Substitutions in a minibinder against a glycerophosphodiester phosphodiesterase

The binder covers a group of strands and their flanking helices on the target, a glycerophosphodiester phosphodiesterase family protein from Pseudomonadota. All structures here are computed, and the effect of each substitution is inferred from a predicted interface rather than measured.

Target: PCAARNATVYIQSFEVANLQAIRARIGASHPNWKLVQLMDEPKQRPYDFVKAGDARTYGDLSTQGGMREIATYANGVGPYKTSIIPVGPDGSLQQPTGYVRFAHEAGLTVHPYTFRPENNFLPASLKDGGTPSARHTAGSVREIQAYLRAGIDGFFTDDPAVGRTAVDTFRR

Starting binder, 83 residues: SEEEVREAHRRAAEEAREVFAGSGIRFEVLPNPPEPARPDGETISFSFPEHGLIVSIEADSAEALPELTGRVLRLRKALLRLL

In silico complex, binder last:
């Protein structure tokens, strides 16, 4: 209906302080602006934390309490995808972690990154027999659909057409 | 179709560059924006590395992306003054 006027705008950052500053400035105004806390690997630290001497990691921010803290300034989280569905030693997708549950309980949407269709980037169980650089779109579709089944609200892909296919053909 | 989505993306990226031409605002249009989990959504993303920000828009269809790009980029100029 009024999608063009109400289009969702995602304002995303791996840093915490700039998102907090934006929220402080806008408050509840601009409800179509969704602030998203991007998260790197659990042992890494947000760069603004490193500069400030704050020892907390993205892992600390991804706990149930961390998610509640993020929810005070952000609308969603954008994690590295294996934080949601780990890959086992045999290359298979394991059971989802509690990540989506913790985020959703805090009222946060979840948008993992980055899905890529080249074999080099797929879990071993979803590769085909092609070269590392060869694209296996069906494998990428299956991977994305596993995440959709886990309850994610969106995702980042290097191939929008593959991502569109995964969403369009997804059956819950 | 996937071809229609890719073309809408290319068109929106080109329009974003035109909107900001001569503005002095530096940004990069990311080629592969986040996909919404809903079946009819489309997204385009812009990276503003100097501020550690990525701004994405989600539209109801690929056809809406070019129009929304201009609106988001103008609003983002005001947003960057917060930083």
């Amino acid at each position: 209906p009024c999608a063009a006027r109400n289009a969702t705008v995602y304002i995303q950052s791996f840093e915490v302080a700039n998102l907090q500053a934006i929220r402080a400035r806008i408050g509840a105004s601009h409800p179509n602006w969704k602030l998203v806390q991007l998260m790197d690997e659990p042992k890494q630290r947000p760069y603004d934390f490193v500069k400030a001497g704050d020892a907390r990691t993205y892992g600390d921010l991804s706990t149930q309490g961390g998610m509640r803290e993020i929810a005070t300034y952000a609308n969603g989280v954008g994690p590295y995808k294996t934080s949601i569905i780990p890959v086992g030693p045999d290359g298979s997708l394991q059971q989802p972690t509690g990540y989506v549950r913790f985020a959703h309980e805090a009222g946060l949407t979840v948008h993992p990154y980055t899905f890529r269709p080249e074999n080099n980037f797929l879990p071993a169980s979803l590769k085909d027999g092609g070269t590392p650089s060869a694209r296996h779109t069906a494998g990428s579709v299956r991977e994305i659909q596993a995440y959709l089944r886990a309850g994610i609200d969106g995702f980042f892909t290097d191939d929008p057409a593959v991502g569109r296919t995964a969403v369009d053909t997804f059956r819950r | 179709s996937e071809e229609e989505v890719r073309e809408a993306h290319r068109r929106a990226a080109e329009e974003a560059r035109e909107v900001f031409a001569g503005s002095g605002i530096r940004f990069e249009v990311l080629p592969n924006p986040p996909e919404p989990a809903r079946p009819d959504g489309e997204t385009i993303s812009f990276s503003f590395p100097e501020h550690g920000l990525i701004v994405s828009i989600e539209a109801d269809s690929a056809e809406a992306l070019p129009e929304l790009t201009g609106r988001v980029l103008r609003l983002r100029k005001a947003l960057l003054r917060l930083l």

Initially, the binder's third strand pairs with the target strand running from Thr8 to Gln12, its first strand pairs with target Phe155, and its second helix rests against target Ile11, Arg25 and Trp33. Every substitution is in the binder, and each candidate is compared with the current lead, beginning with this design.

Problem. Should serine 56 to threonine be considered a gain-of-binding substitution?

Solution. Yes, the predicted gain is large. Like serine, this third-strand threonine pairs with the backbone of target Tyr10 and lies against that residue, though the hydrogen bond to target Gln12 disappears here. The binder shifts, bringing its Gly52 and Leu53 to target Asn18 and its Asp60 to target Asn6. Threonine's branched side chain favors strands and may steady the pairing. This candidate becomes the current lead.

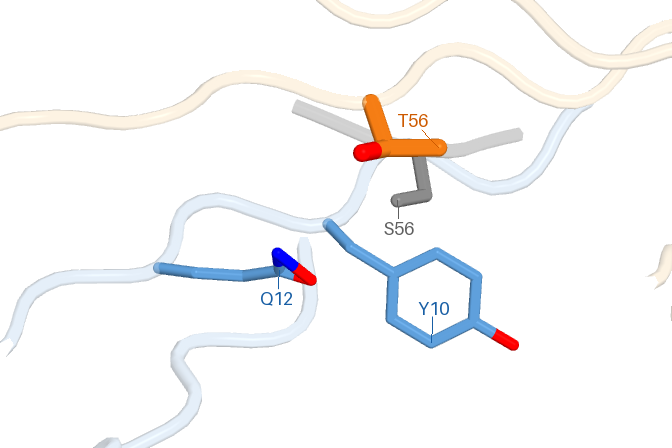
Serine 56 to threonine, with the old side chain gray, the new one orange, and target Tyr10 and Gln12 blue. Throughout, dashed lines are the polar contacts of just the one model drawn; only those that persist from model to model count as bonds in the text.

Problem. True or false: with leucine 68 to lysine and leucine 82 to histidine, the binder no longer binds as well as the current lead?

Solution. True, predicted binding is far weaker, and no reliable placement emerges. These second-helix leucines lay against target Ala7 and Arg25, respectively. More polar replacements may suit those nonpolar contacts poorly, but their effects cannot be separated.

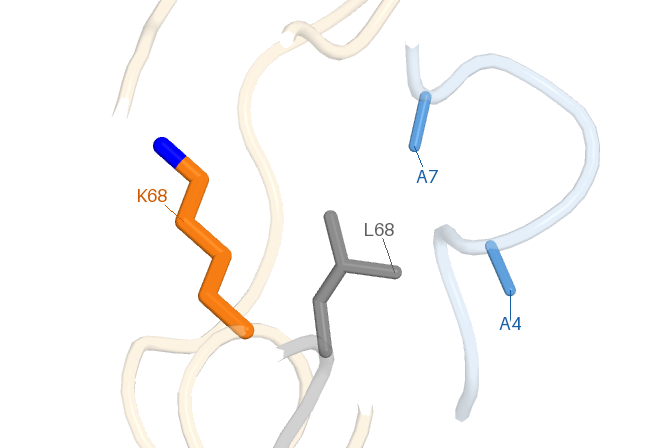
Leucine 68 to lysine, overlaid on the earlier pose, near target Ala4 and Ala7.

Problem. Is binding increased, decreased or unchanged by glutamate 58 to tyrosine, aspartate 60 to glutamate and leucine 68 to glycine?

Solution. Sharply decreased in the prediction, which leaves the binder's position uncertain. Binder Glu58 paired with target Thr8, loop residue Asp60 hydrogen-bonded to target Asn6, and Leu68 touched target Ala7. Disturbing these neighboring contacts together may loosen this end of the interface, and glycine also tends to destabilize helices.

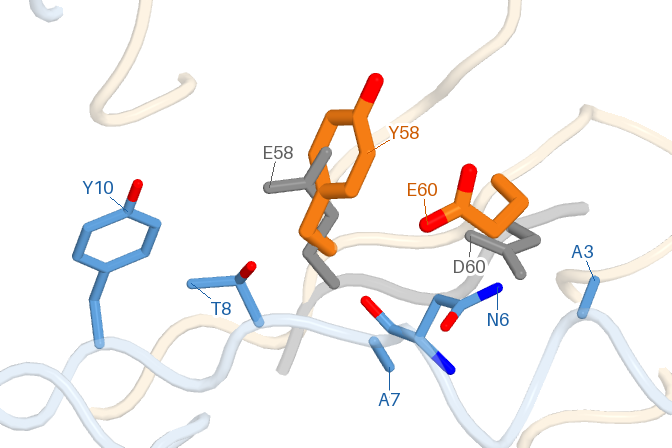
Glutamate 58 to tyrosine and aspartate 60 to glutamate, near target Asn6, Thr8 and Tyr10.

Problem. Does aspartate 40 to arginine enhance binding?

Solution. No, it greatly reduces predicted binding. The loop aspartate had no lasting contact, whereas arginine sits against target Arg164, suggesting repulsion between positive charges. The binder moves, gaining contacts with target Val9 and Ile26 but losing some with Tyr10, Gln12 and Asn18.

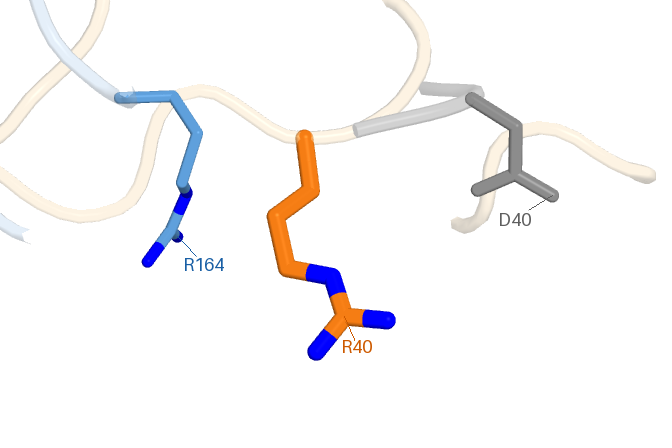
Aspartate 40 to arginine beside target Arg164, with the old binder overlaid on the new pose.

Problem. What is your verdict on glutamate 58 to methionine with leucine 82 to glutamine: help, hindrance or neither?

Solution. A major hindrance to predicted binding, with no dependable pose. Methionine removes the carboxylate from the strand position beside target Thr8, while glutamine puts a polar group where leucine met target Arg25. Either could be responsible.

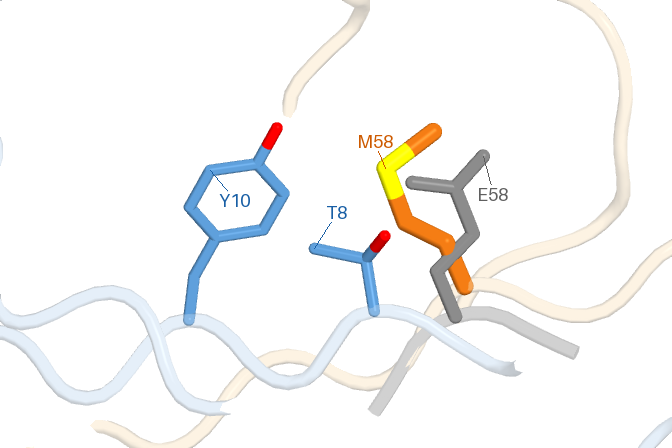
Glutamate 58 to methionine, near target Thr8 and Tyr10.

Problem. What would you anticipate from threonine 56 to phenylalanine?

Solution. A steep decline in predicted binding, with no convincing placement. Threonine fitted against target Tyr10 within the strand pairing. Since serine also allowed that pairing, the site probably needs a small side chain, possibly with a hydroxyl, and lacks room for a ring.

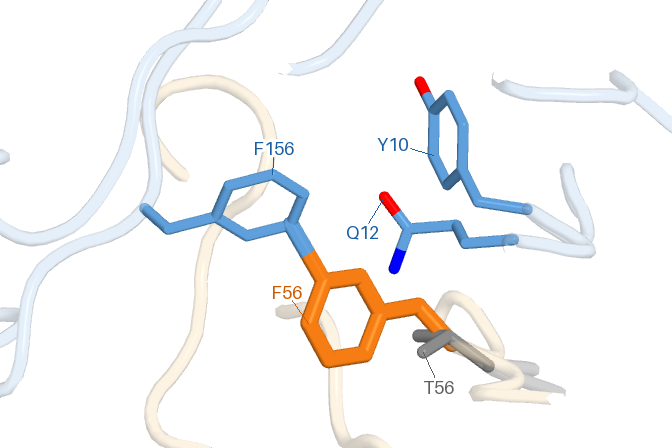
Threonine 56 to phenylalanine, near target Tyr10, Gln12 and Phe156.

Problem. Do glutamate 35 to valine, alanine 64 to leucine and leucine 82 to alanine make a gain-of-binding candidate?

Solution. Yes, predicted binding improves. In the current lead, first-strand Glu35 only leaned on target Pro160. Valine keeps that contact, touches target Thr157 and Phe155, and restores backbone pairing with Phe155, plausibly because it suits both a strand and a largely nonpolar patch. In the binder's second helix, Leu64 finds no consistent partner and Ala82 still meets target Arg25. Binder Glu58 gains contact with target Tyr10, while Asp60 loses its bond to target Asn6. Credit cannot be divided, and all three substitutions carry forward.

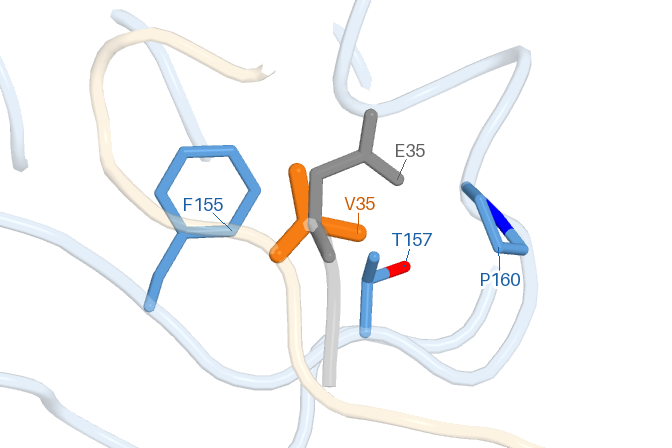
Glutamate 35 to valine, near target Phe155, Thr157 and Pro160.

Problem. True or false: leucine 68 to histidine with valine 72 to leucine leaves the binder binding less well than the current lead?

Solution. True, predicted binding weakens. The original helix residues touched target Ala7 and Val9, respectively, and neither replacement holds a contact. Other binder residues gain and lose contacts, suggesting that the helix settles differently without making up the loss.

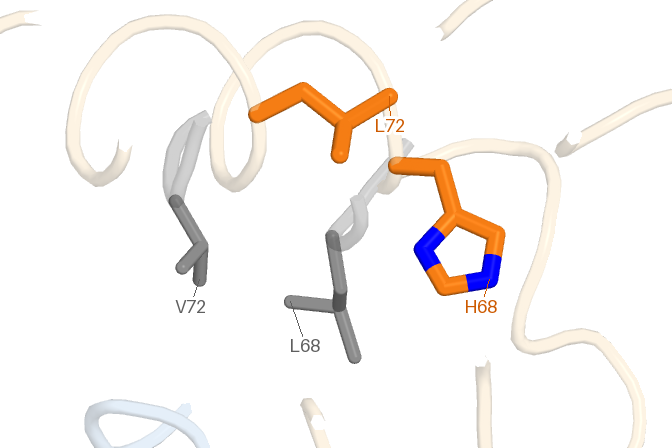
Leucine 68 to histidine and valine 72 to leucine, with the old binder overlaid on the new pose and no target residue near enough to draw.

Problem. How would you classify binding after leucine 53 to arginine: increased, decreased or unchanged?

Solution. Greatly decreased in the prediction, with no trustworthy pose. This third-strand leucine nestled against target Asn18 and Ile22. A long, charged side chain probably cannot replace its hydrophobic fit against the isoleucine.

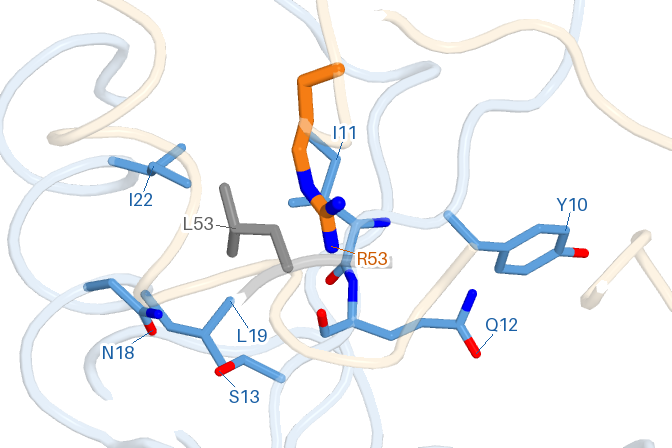
Leucine 53 to arginine, overlaid on the earlier pose, near target Ile11, Asn18 and Ile22.

Problem. Does valine 55 to alanine with glutamate 58 to aspartate enhance binding?

Solution. No, predicted binding falls steeply and the placement becomes unreliable. Binder Val55 only grazed target Val9 and Tyr10, while Glu58 paired with target Thr8 and hydrogen-bonded to Tyr10. Aspartate keeps the charge but may not reach as far. Both replacements also favor strands less, so either might matter.

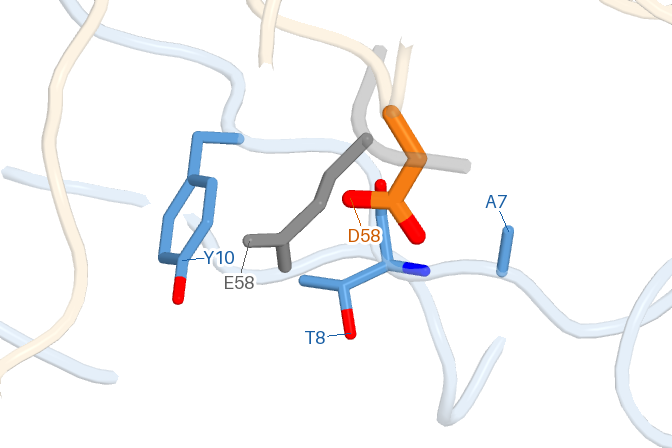
Glutamate 58 to aspartate, near target Ala7, Thr8 and Tyr10.

Problem. Are asparagine 32 to arginine, glutamate 58 to isoleucine and arginine 71 to histidine together a help, a hindrance or neither?

Solution. A large hindrance to predicted binding. Binder loop position 32 stays against target Asp158, and helix position 71 trades a glancing touch on target Arg5 for contact with Ala4. Binder Ile58 keeps the strand pairing but cannot hydrogen-bond to the target Tyr10 side chain. Binder Thr56 also loses Tyr10, and Gly52 loses target Asn18. Every candidate replacing Glu58 has fared badly, though always with other substitutions present.

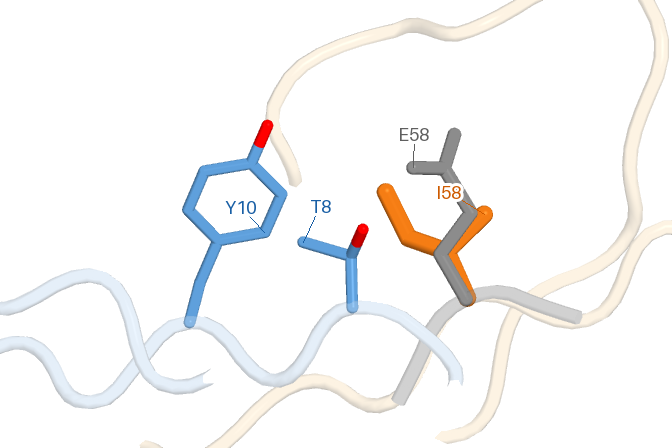
Glutamate 58 to isoleucine, near target Thr8 and Tyr10.

Problem. What would you expect from arginine 38 to aspartate with leucine 79 to tyrosine?

Solution. Essentially no change in predicted binding. Binder loop position 38, previously without a partner, just brushes target Val167. In the second helix, tyrosine keeps leucine's contact with target Trp33 but exchanges Ile22 and Arg25 for Ile26 and a hydrogen bond to His30. Binder Glu58 no longer rests on target Tyr10. Gains and losses may cancel, and the current lead stays.

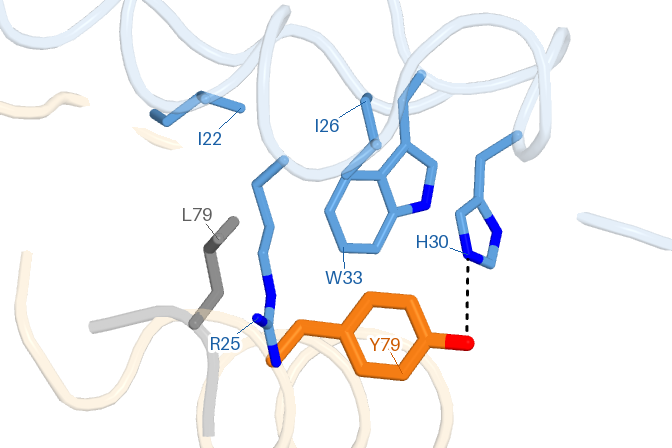
Leucine 79 to tyrosine, near target Ile22, Arg25, Ile26, His30 and Trp33.

Problem. Should proline 34 to leucine with proline 36 to valine count as a gain of binding?

Solution. Yes, predicted binding strengthens. In the first strand, Pro34 touched only target Phe156, whereas leucine also reaches target Tyr10, His111, Gly154 and Phe155. Position 36 remains in light contact. Binder Pro33 gains backbone pairing with target Thr157, and Asn32 meets target Thr114, although some contacts elsewhere lapse. Leucine may fill an aromatic pocket, and removing prolines may free the strand to pair. Both substitutions carry forward.

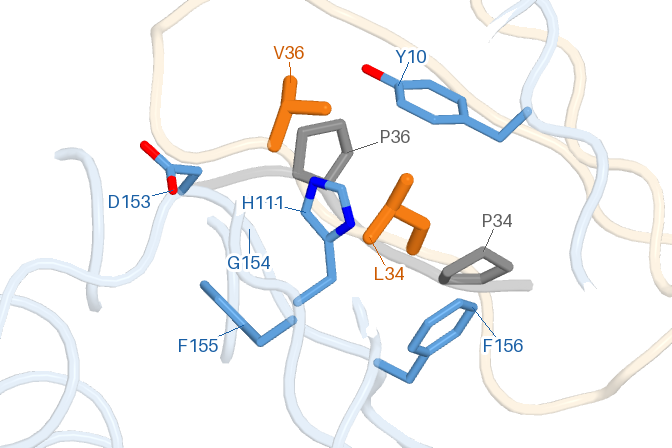
Proline 34 to leucine and proline 36 to valine, near target Tyr10, His111, Phe155 and Phe156.

Problem. True or false: proline 33 to valine, alanine 37 to valine and lysine 77 to leucine make the binder bind less well?

Solution. True, predicted binding is much poorer, without a credible pose. Binder Pro33 and Ala37 flank the first strand and paired with the backbone of target Thr157 and Asp153, respectively. Valines might distort or crowd these sites. Helix residue Lys77 had no regular contact, but cannot be ruled out.

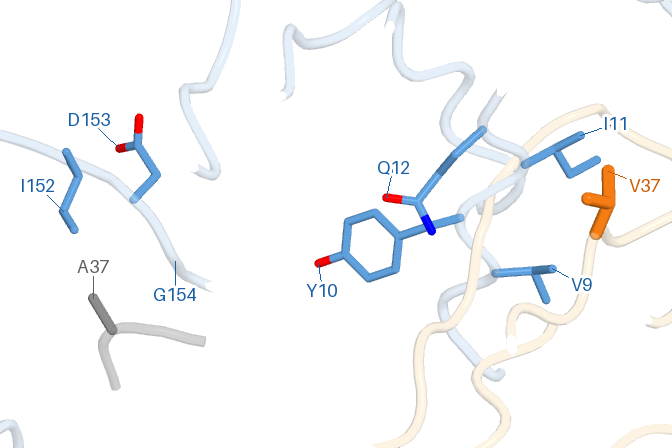
Alanine 37 to valine, overlaid on the earlier pose, near target Ile152, Asp153 and Gly154.

Problem. Does leucine 34 to valine leave binding increased, decreased or unchanged?

Solution. Decreased, according to the prediction. Valine gives up leucine's contacts around target Tyr10, His111 and Phe156, instead touching Pro160 and taking over the pairing with Thr157 from binder Pro33. Binder Val35 loses its pairing with target Phe155. The strand appears to slip, suggesting that leucine's reach anchors it.

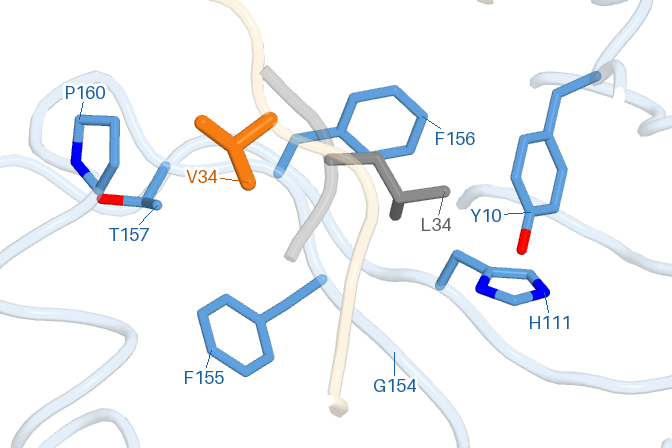
Leucine 34 to valine, near target Tyr10, His111, Phe156, Thr157 and Pro160.

The best design carries Leu34, Val35, Val36, Thr56, Leu64 and Ala82. Its modelled interface is confident, and its predicted binding is far better than the starting binder's.

Best design: SEEEVREAHRRAAEEAREVFAGSGIRFEVLPNPLVVARPDGETISFSFPEHGLIVTIEADSAELLPELTGRVLRLRKALLRAL

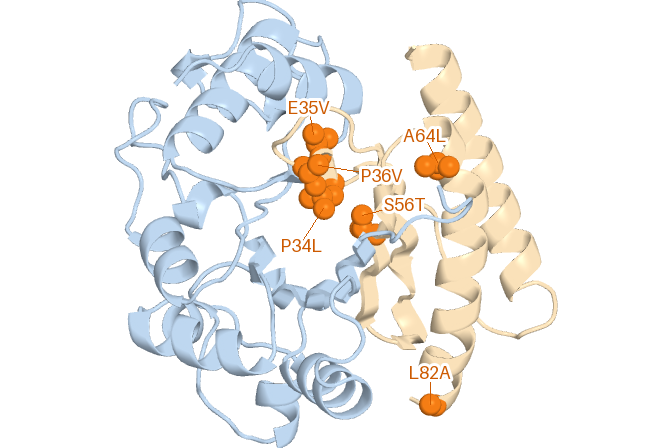
The whole complex, with the target pale blue, the binder pale orange, and side chains that differ from the start as orange spheres.

The predictions favor a binder that pairs with two target strands. Along target Thr8 to Gln12, they favor hydrophobic leucine at binder position 53, compact threonine at 56 and, less certainly, glutamate at 58 to hydrogen-bond with Tyr10. Along target Asp153 to Thr157, they favor leucine at binder position 34 to reach the aromatic pocket, with supporting but unseparated evidence for Val35, Val36, Pro33 and Ala37. In the binder's second helix, nonpolar Leu68 and Val72 appear worth keeping against target Ala7 and Val9, while positions 79 and 82 allow some change in size. The predictions argue against a bulky ring at binder position 56, arginine at 53, shortening Leu34 to valine, and positive charge beside target Arg164.